Q: The target is a PEP-utilising enzyme mobile domain-containing protein from the Parcubacteria group.

Target sequence: MIISGKVKIIRRQSDYYDITEEVIIVAKRTTPDIVVVMDKVLAIVTEVNSKLHHAAIISREYNKPLVMGVENATRKYKDGDIIFINIDKKIIC

Starting antibody Fv: VH: EVQLVESGGGLVQPGGSLRLSCAASGFPISSAIMHWVRQAPGKGLEWVASIFLGAEGTSYADSVKGRFTISADTSKNTAYLQMNSLRAEDTAVYYCARDHFRLRSDSGYGFQSLAYWGQGTLVTVSS VL: DIQMTQSPSSLSASVGDRVTITCRASQSRTYFLAWYQQKPGKAPKLLIYSATSLQSGVPSRFSGSRSGTDFTLTISSLQPEDFATYYCQQGLGIVLTFGQGTKVEIK

The predicted pose of the binder on its target:
């Protein structure tokens, strides 16, 4: 399954409140306020790589695609970038 | 300059097979999203299949799943549409198109839009 | 999953008229919407991408707009070369969906 969308970089919790349209979240790790905007989350990309982190738990609970362990994702991508994710193969273009 | 040239269309009986080719020049297909779009006589446009080599993914319209296969040969810079178990309703002009998206382009905000089209190849499925 | 409702299916207009064509998308993820012009015997030509952006080489009388899930193509002053069929198109991932088309005919 390939999805696409506009990147929103999350560096701190207040960044979630800038979201006015559907986005792909890119963050080092997720924080609790993601739940408030979950209806606008297309997918989640994190730098941290652990099933025990918040992102893995909420991804399963809200049935959202997740790619973990993407090194330097928050520096590689910018707000407003359009990206494609092959969820099954964990490839980000 | 970007060019797309389709070939391989023709007359075929129901249940038959054809392979369409889309020869690309001016860009490497390994960096692009390639689409097949068809148009039955007097009808609208219908998306058929897509290949994104960079993401290692393909997708198909429900009307062709299990019968059609999209593929590419990067050494020939050519995309293909293998069409099996053809039906009368597959009769159409088949267009190859390149998505506006490019892997390494700052013009990429036009993704999922078809900036470049071939001139099409006619497939007729008839007894 | 994505459904596109394009209207009208045809219209008659005169040179100089303002022409408006509408597409409605079933989902809010519609900022990838494109508009195409197609003349008989020719491949479609991209006019508008990303709902509002004018493709290079397209006359400025063409414009695209968005209000929620409603997308509009406007021709501010119809020219003789604008009599054609117009399609909207949306994408999700690498899956595309076209509207059924709008034929713009001379009155």
């Amino acid at each position: 399954m390939i999805i696409s969308g506009k990147v929103k970089i999350i560096r701190r919790q207040s960044d979630y409140y800038d979201i006015t349209e559907e986005v792909i979240i890119v963050a080092k790790r997720t924080t609790p306020d993601i739940v408030v905007v979950m209806d606008k989350v297309l997918a989640i990309v994190t730098e941290v790589n652990s099933k025990l982190h918040h992102a893995a738990i909420i991804s399963r609970e809200y049935n959202k695609p997740l790619v973990m362990g993407v090194e330097n994702a928050t520096r590689k991508y910018k707000d407003g970038d359009i990206i494609f994710i092959n969820i099954d193969k964990k490839i980000i273009c | 300059e970007v060019q797309l040239v389709e070939s391989g269309g023709g007359l075929v009986q129901p249940g038959g097979s054809l392979r369409l080719s889309c020869a690309a020049s001016g860009f490497p297909i390994s960096s692009a999203i390639m689409h097949w779009v068809r148009q039955a006589p007097g009808k609208g446009l219908e998306w058929v299949a897509s290949i994104f080599l960079g993401a290692e993914g393909t997708s198909y319209a429900d009307s062709v799943k299990g019968r059609f296969t999209i593929s590419a040969d990067t050494s020939k810079n050519t995309a293909y549409l293998q069409m099996n178990s053809l039906r009368a309703e597959d009769t159409a002009v088949y267009y190859c198109a390149r998505d506006h998206f490019r892997l390494r382009s700052d013009s990429g905000y036009g993704f999922q839009s078809l900036a470049y089209w071939g001139q099409g190849t006619l497939v007729t499925v008839s007894s | 999953d994505i459904q596109m409702t394009q209207s009208p299916s045809s219209l008659s207009a005169s040179v100089g008229d303002r022409v408006t064509i509408t597409c409605r998308a079933s989902q809010s993820r519609t900022y990838f919407l494109a508009w195409y012009q197609q003349k008989p015997g020719k491949a479609p030509k991209l006019l508008i991408y990303s709902a509002t952006s004018l493709q290079s080489g397209v006359p400025s009388r063409f414009s695209g707009s968005r209000s929620g899930t409603d997308f509009t193509l406007t021709i501010s002053s119809l020219q003789p070369e604008d009599f054609a069929t117009y399609y909207c198109q949306q994408g999700l991932g690498i899956v595309l969906t076209f509207g059924q088309g709008t034929k713009v005919e001379i009155k």

A: All structures here are computed rather than measured, as is every judgement of whether an edit strengthens, weakens or preserves binding.

Q: Numbering sequentially along the heavy chain (HC) and light chain (LC), the first round puts methionine in place of HC Leu103, tyrosine in place of HC Gln112 and isoleucine in place of LC Arg29. The originals respectively touch target Cys93, hydrogen-bond to Ser4 and form a salt bridge with Glu22. What happens?

A: Predicted binding is far weaker, and no reliable pose emerges. Losing two polar links may contribute. The starting design remains the baseline.

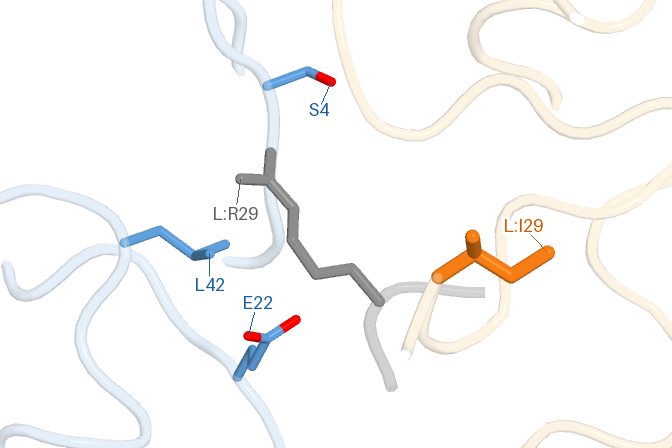
Isoleucine in place of LC Arg29, overlaid on the earlier pose near target Ser4, Glu22 and Leu42, with old side chain gray, new orange and target blue. Each close-up shows one of several predicted models, with close polar atoms joined by dashes; the text goes by what most predictions agree on, which may be fewer bonds.

Q: What about arginine in place of LC Gly93, whose backbone bonds to target Ser4, and leucine in place of LC Ile94, which rests on Ile2 and Phe84?

A: The predicted effect is strongly negative, leaving the pose uncertain. Arginine may be too bulky so near the target's strand.

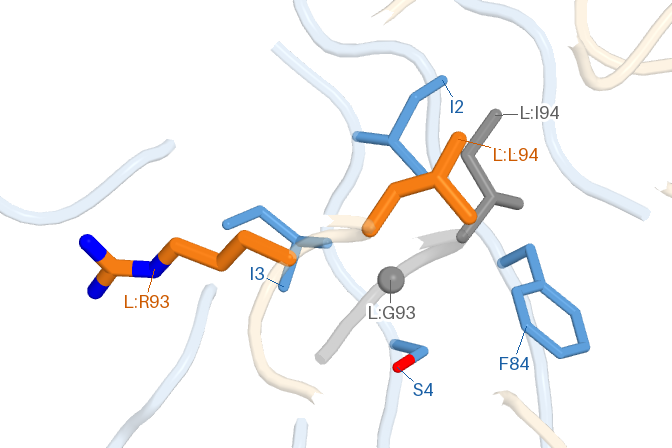
LC Arg93 and Leu94 near target Ile2, Ser4 and Phe84.

Q: HC Glu56, in CDR-H2, lies against target Lys89 and Ile91, pairs with the lysine's charge and bonds to Asn86 through its backbone. Suppose it becomes methionine, with tyrosine in place of HC Gly57, which grazes Ile2 and Asn86?

A: This is predicted to be highly deleterious. The antibody cannot be placed reliably, perhaps because a charge pair disappears while the loop gains bulk.

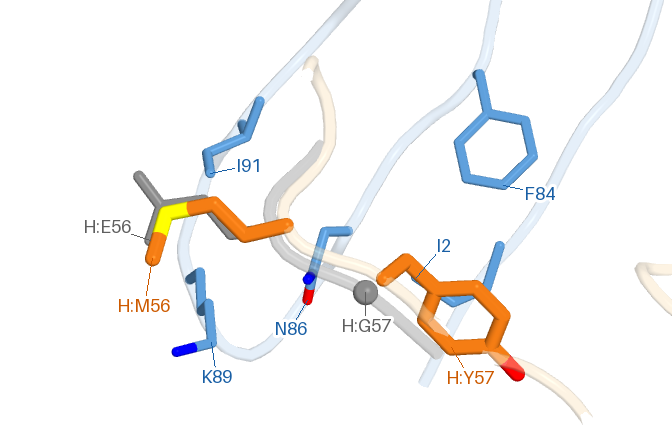
HC Met56 and Tyr57 near target Asn86, Lys89 and Ile91.

Q: And glutamine in place of HC Gly57, tyrosine in place of LC Arg29, and leucine in place of LC Phe32, which contacts target Ile82?

A: Predicted binding is much weaker, without a dependable pose. The glycine and the arginine's bridge to target Glu22 are both gone, so the cause is unclear.

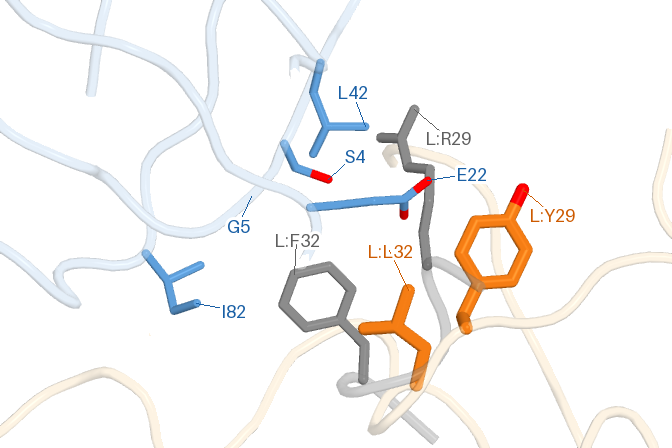
LC Tyr29 and Leu32 near target Glu22, Leu42 and Ile82.

Q: Next comes phenylalanine in place of HC Glu56, target Lys89's partner, and tyrosine in place of LC Ile94, beside Ile2 and Phe84.

A: The predicted effect is very negative, and the pose is unresolved. Either ring might crowd the interface, and phenylalanine cannot form the salt bridge.

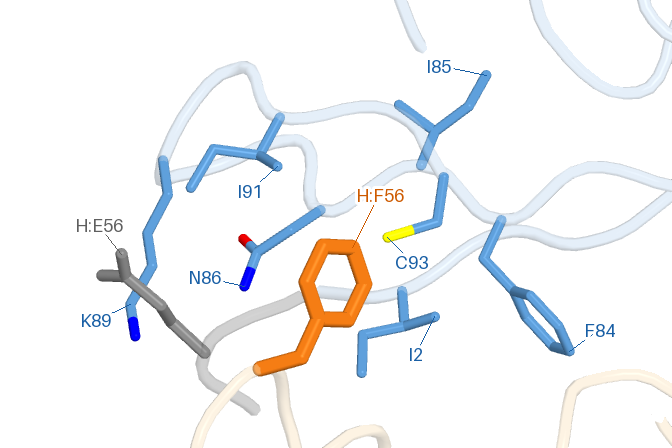
HC Phe56 near target Asn86, Lys89 and Ile91.

Q: How about isoleucine in place of LC Ser28, which brushes target Glu22, and threonine in place of LC Gly93, bonded to Ser4?

A: Predicted binding is weaker. LC Ile28 makes no lasting contact. LC Thr93 meets target Ile2 and Ile3, but both its backbone bond and HC Gln112's bond to Ser4 vanish. A side chain here probably disturbs the close approach that glycine allows.

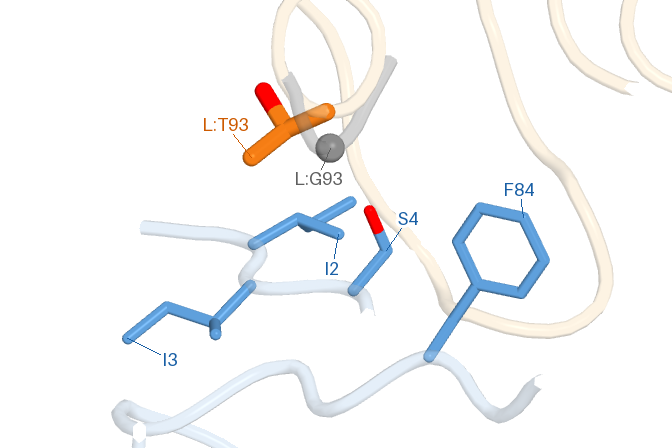
LC Thr93 near target Ile2, Ile3 and Ser4.

Q: Take valine in place of HC Glu56, with leucine in place of HC Phe111, a CDR-H3 residue covering target Ser4, Ile82 and Phe84.

A: The pair is predicted to be deleterious. HC Val56 preserves the packing and backbone bond but not the salt bridge, and HC Leu111 reaches only target Phe84. Both losses plausibly matter.

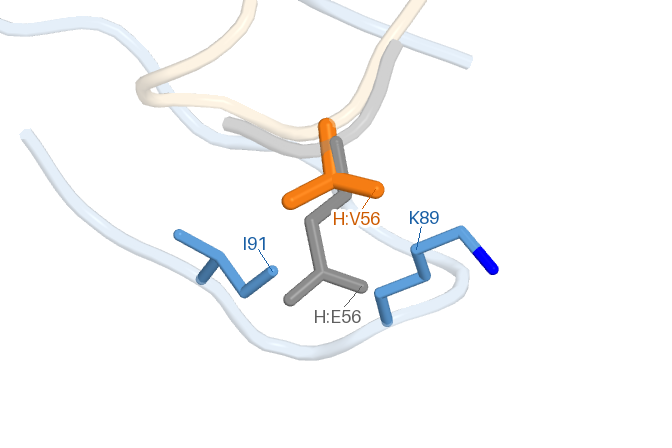
HC Val56 near target Lys89 and Ile91.

Q: Now there is glycine in place of HC Arg104, phenylalanine in place of HC Gln112, and asparagine in place of LC Tyr31. The arginine has no steady contact, the glutamine bonds to target Ser4, and the tyrosine skims residues including Lys6 and Glu22.

A: Predicted binding is far weaker. HC Phe112 lies on target Ser4 and Phe84 without the hydrogen bond, LC Ile94 loses Phe84, and neither other new residue engages. The ring may displace a useful neighbour.

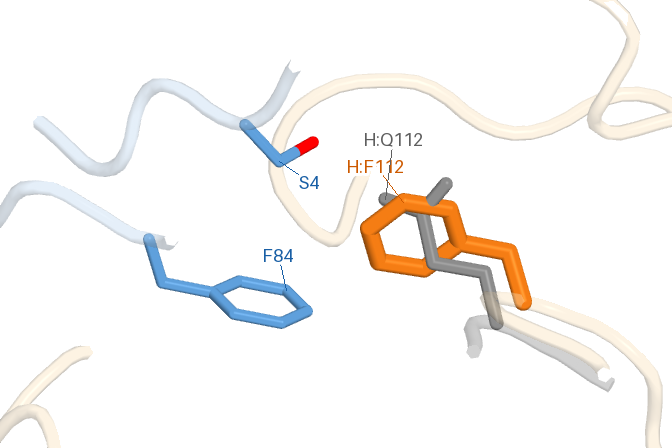
HC Phe112 near target Ser4 and Phe84.

Q: What of alanine in place of HC Ile33 and methionine in place of HC Phe111, both of which touch target Phe84?

A: The predicted effect is sharply negative, with no trustworthy pose. Together they probably strip too much cover from that hydrophobic ring.

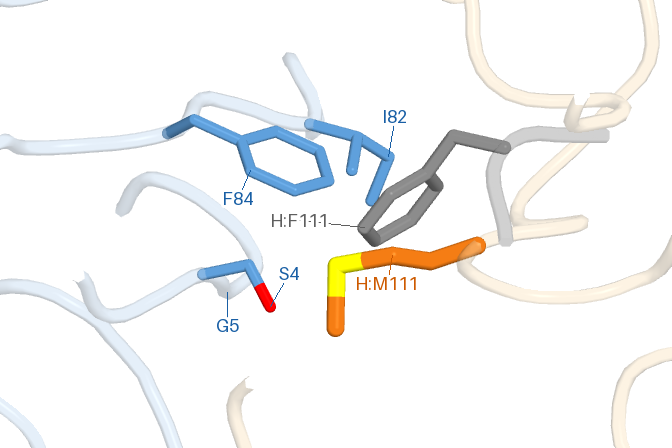
HC Met111 near target Ser4, Ile82 and Phe84.

Q: Consider alanine in place of HC Gly54, barely reaching target Ile91 and Cys93, and tyrosine in place of LC Leu92, barely reaching Ser4.

A: This is predicted to be beneficial and becomes the baseline. HC Ala54 remains peripheral, while LC Tyr92 settles against target Ile3 and LC Tyr31 gains a hydrogen bond to Glu22's backbone. Added hydrophobic contact is a likely contributor, though neither edit is isolated.

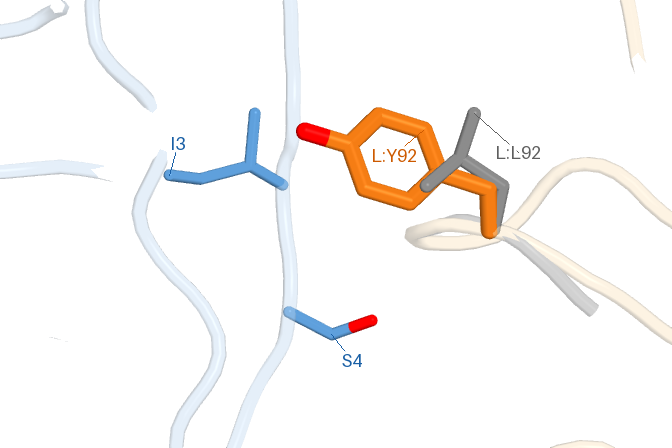
LC Tyr92 near target Ile3 and Ser4.

Q: From there, what about tyrosine in place of HC Glu56, paired with target Lys89, and tryptophan in place of HC Phe101, resting on Phe84?

A: Predicted binding is weaker. HC Tyr56 keeps everything except the salt bridge, and HC Trp101 has no stable contact, perhaps being too large. LC Tyr31's bond also goes, and HC Arg104 nears the like-charged target Lys78.

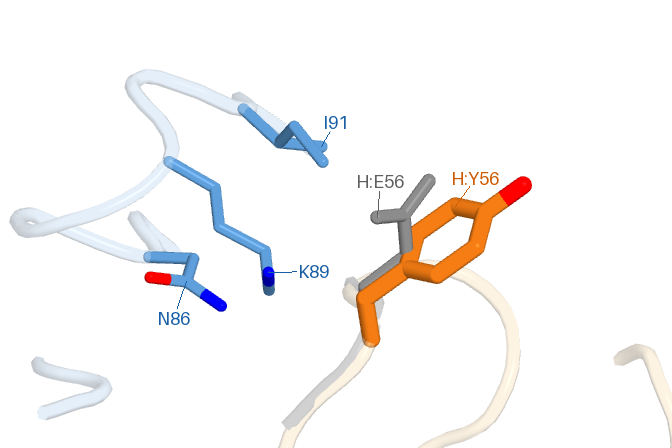
HC Tyr56 near target Asn86, Lys89 and Ile91.

Q: And tyrosine in place of HC Glu56 alongside asparagine in place of LC Tyr92, which covers target Ile3?

A: The predicted effect is negative. The salt bridge and LC Tyr31's bond are again missing, and LC Asn92 only grazes target Ile2. A small polar side chain seems a poor substitute for the ring.

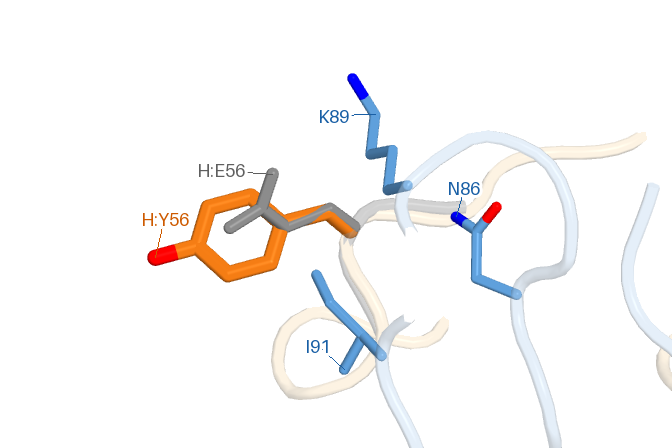
HC Tyr56 beside target Asn86, Lys89 and Ile91.

Q: This round has isoleucine in place of HC Ala55, serine in place of HC Asp106 and glutamate in place of LC Tyr31. The alanine's backbone bonds to target Asn86, the aspartate has no steady partner, and the tyrosine bonds to Glu22.

A: Predicted binding is stronger, making this the baseline. HC Ile55 keeps the backbone bond and nestles among target Ile2, Phe84, Asn86, Ile91 and Cys93, apparently filling a largely hydrophobic patch. LC Glu31 forms a salt bridge with target Lys6, despite sitting near the like-charged Glu21, which pairs with LC Arg66. HC Phe101 gains target Ile82, while HC Ser106 stays unengaged. The credit cannot be divided.

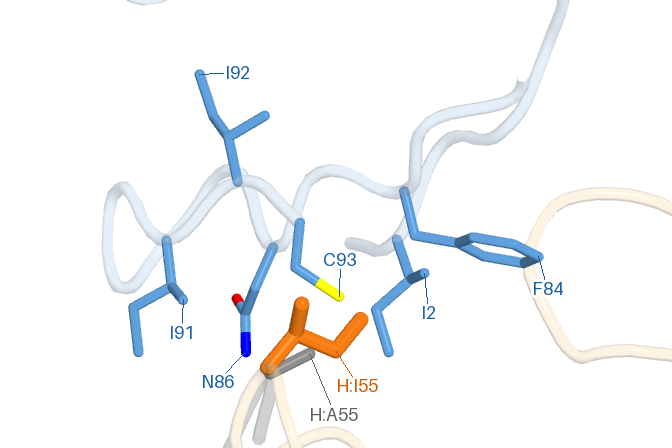
HC Ile55 near target Ile2, Phe84, Asn86, Ile91 and Cys93.

Q: What follows from tyrosine in place of HC Phe111, on target Ser4, Ile82 and Phe84, and leucine in place of LC Ile94, on Ile2 and Phe84?

A: They are predicted to be roughly neutral, so the baseline stays. HC Tyr111 loses only target Ser4, LC Leu94 keeps both partners, and HC Ile55 no longer packs against Asn86. Similar side chains seem tolerated, which points to LC Arg93 as the likelier problem in round two.

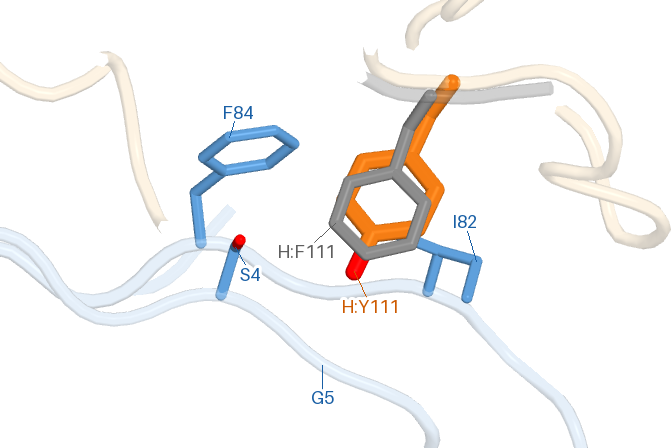
HC Tyr111 near target Ser4, Ile82 and Phe84.

Q: Suppose tyrosine in place of HC Phe111 comes with lysine in place of HC Ala32 and alanine in place of HC Asp99, neither of which steadily touches the target?

A: The predicted effect is negative. HC Tyr111 holds target Ile82 and Phe84, but HC Phe101 loses both and HC Gln112 loses its Ser4 bond, although HC Ala54 gains Cys93. The other edits make no contact, so they may act by reshaping the loops.

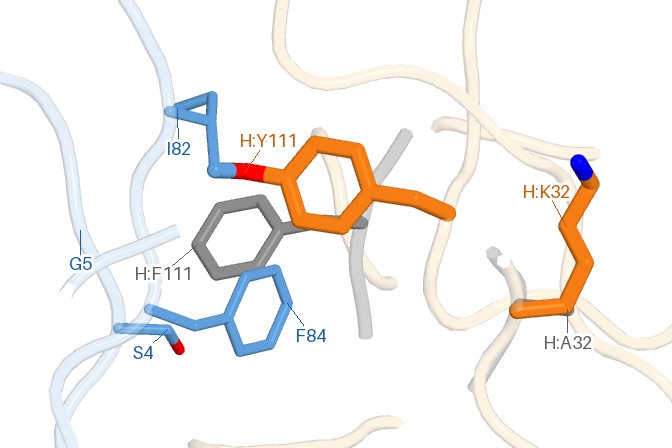
HC Tyr111 and Lys32, with target Ser4, Ile82 and Phe84.

Q: How about proline in place of HC Ile33, against target Phe84, and glutamine in place of HC Gly108, just brushing Ile82?

A: Predicted binding is stronger, and both enter the baseline. HC Pro33 retains target Phe84, HC Gln108 packs against Ile82, HC Ala54 gains Cys93 and HC Phe111 extends to Gly5. Proline may steady CDR-H1 while glutamine adds contact surface.

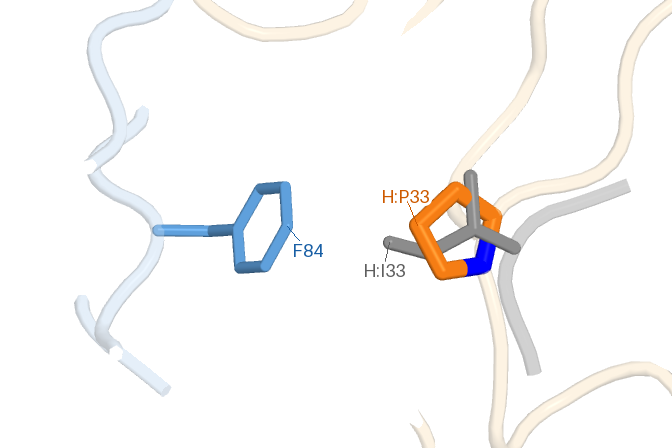
HC Pro33 near target Phe84.

Q: And isoleucine in place of HC Thr58, which skims target Ile2, with leucine in place of HC Phe111, spanning Ser4, Gly5, Ile82 and Phe84?

A: These are predicted to be deleterious. HC Ile58 stays marginal, HC Leu111 misses target Gly5, HC Ala54 loses Cys93, and LC Glu31 approaches the like-charged Glu22. Leucine probably covers this surface less well than a ring.

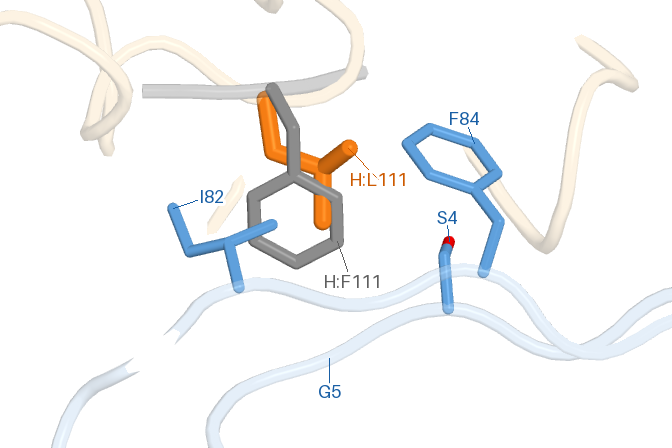
HC Leu111 near target Ser4, Gly5, Ile82 and Phe84.

Q: Which design is best overall?

A: The round-sixteen baseline has far stronger predicted binding than the start, with a confidently modelled interface. It carries HC Pro33, Ala54, Ile55, Ser106 and Gln108, and LC Glu31 and Tyr92.

Final sequence: VH: EVQLVESGGGLVQPGGSLRLSCAASGFPISSAPMHWVRQAPGKGLEWVASIFLAIEGTSYADSVKGRFTISADTSKNTAYLQMNSLRAEDTAVYYCARDHFRLRSSSQYGFQSLAYWGQGTLVTVSS VL: DIQMTQSPSSLSASVGDRVTITCRASQSRTEFLAWYQQKPGKAPKLLIYSATSLQSGVPSRFSGSRSGTDFTLTISSLQPEDFATYYCQQGYGIVLTFGQGTKVEIK

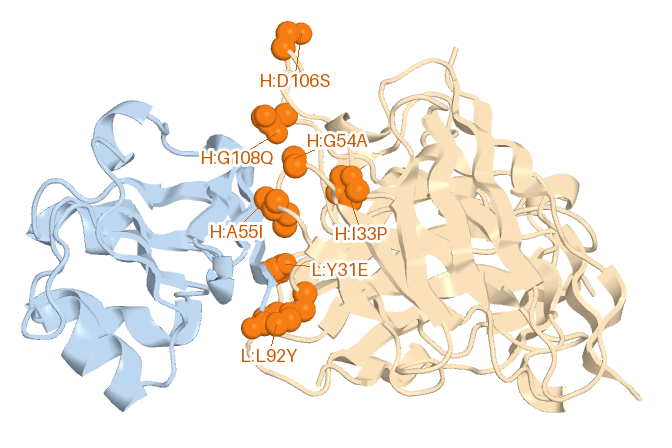
The final complex, with target pale blue, antibody pale orange and changed side chains as orange spheres.

Q: What does this target want from a binder?

A: The predictions favor hydrophobic cover over its strands, centred on Phe84. That means aromatic rings at HC 52, 101 and 111, compact nonpolar residues at HC 33 and LC 94, isoleucine at HC 55, glutamine at HC 108 against target Ile82, and tyrosine at LC 92 against target Ile3. They also favor polar anchors: HC Gln112 and LC Gly93 for target Ser4, the HC 55 and 56 backbone for Asn86, and HC Glu56 for Lys89.

They disfavor removing the charge at HC 56, adding a side chain at LC 93 or HC 57, putting a ring at HC 112 and losing the ring at HC 111. Because edits always come in combination, each single-position preference remains an inference.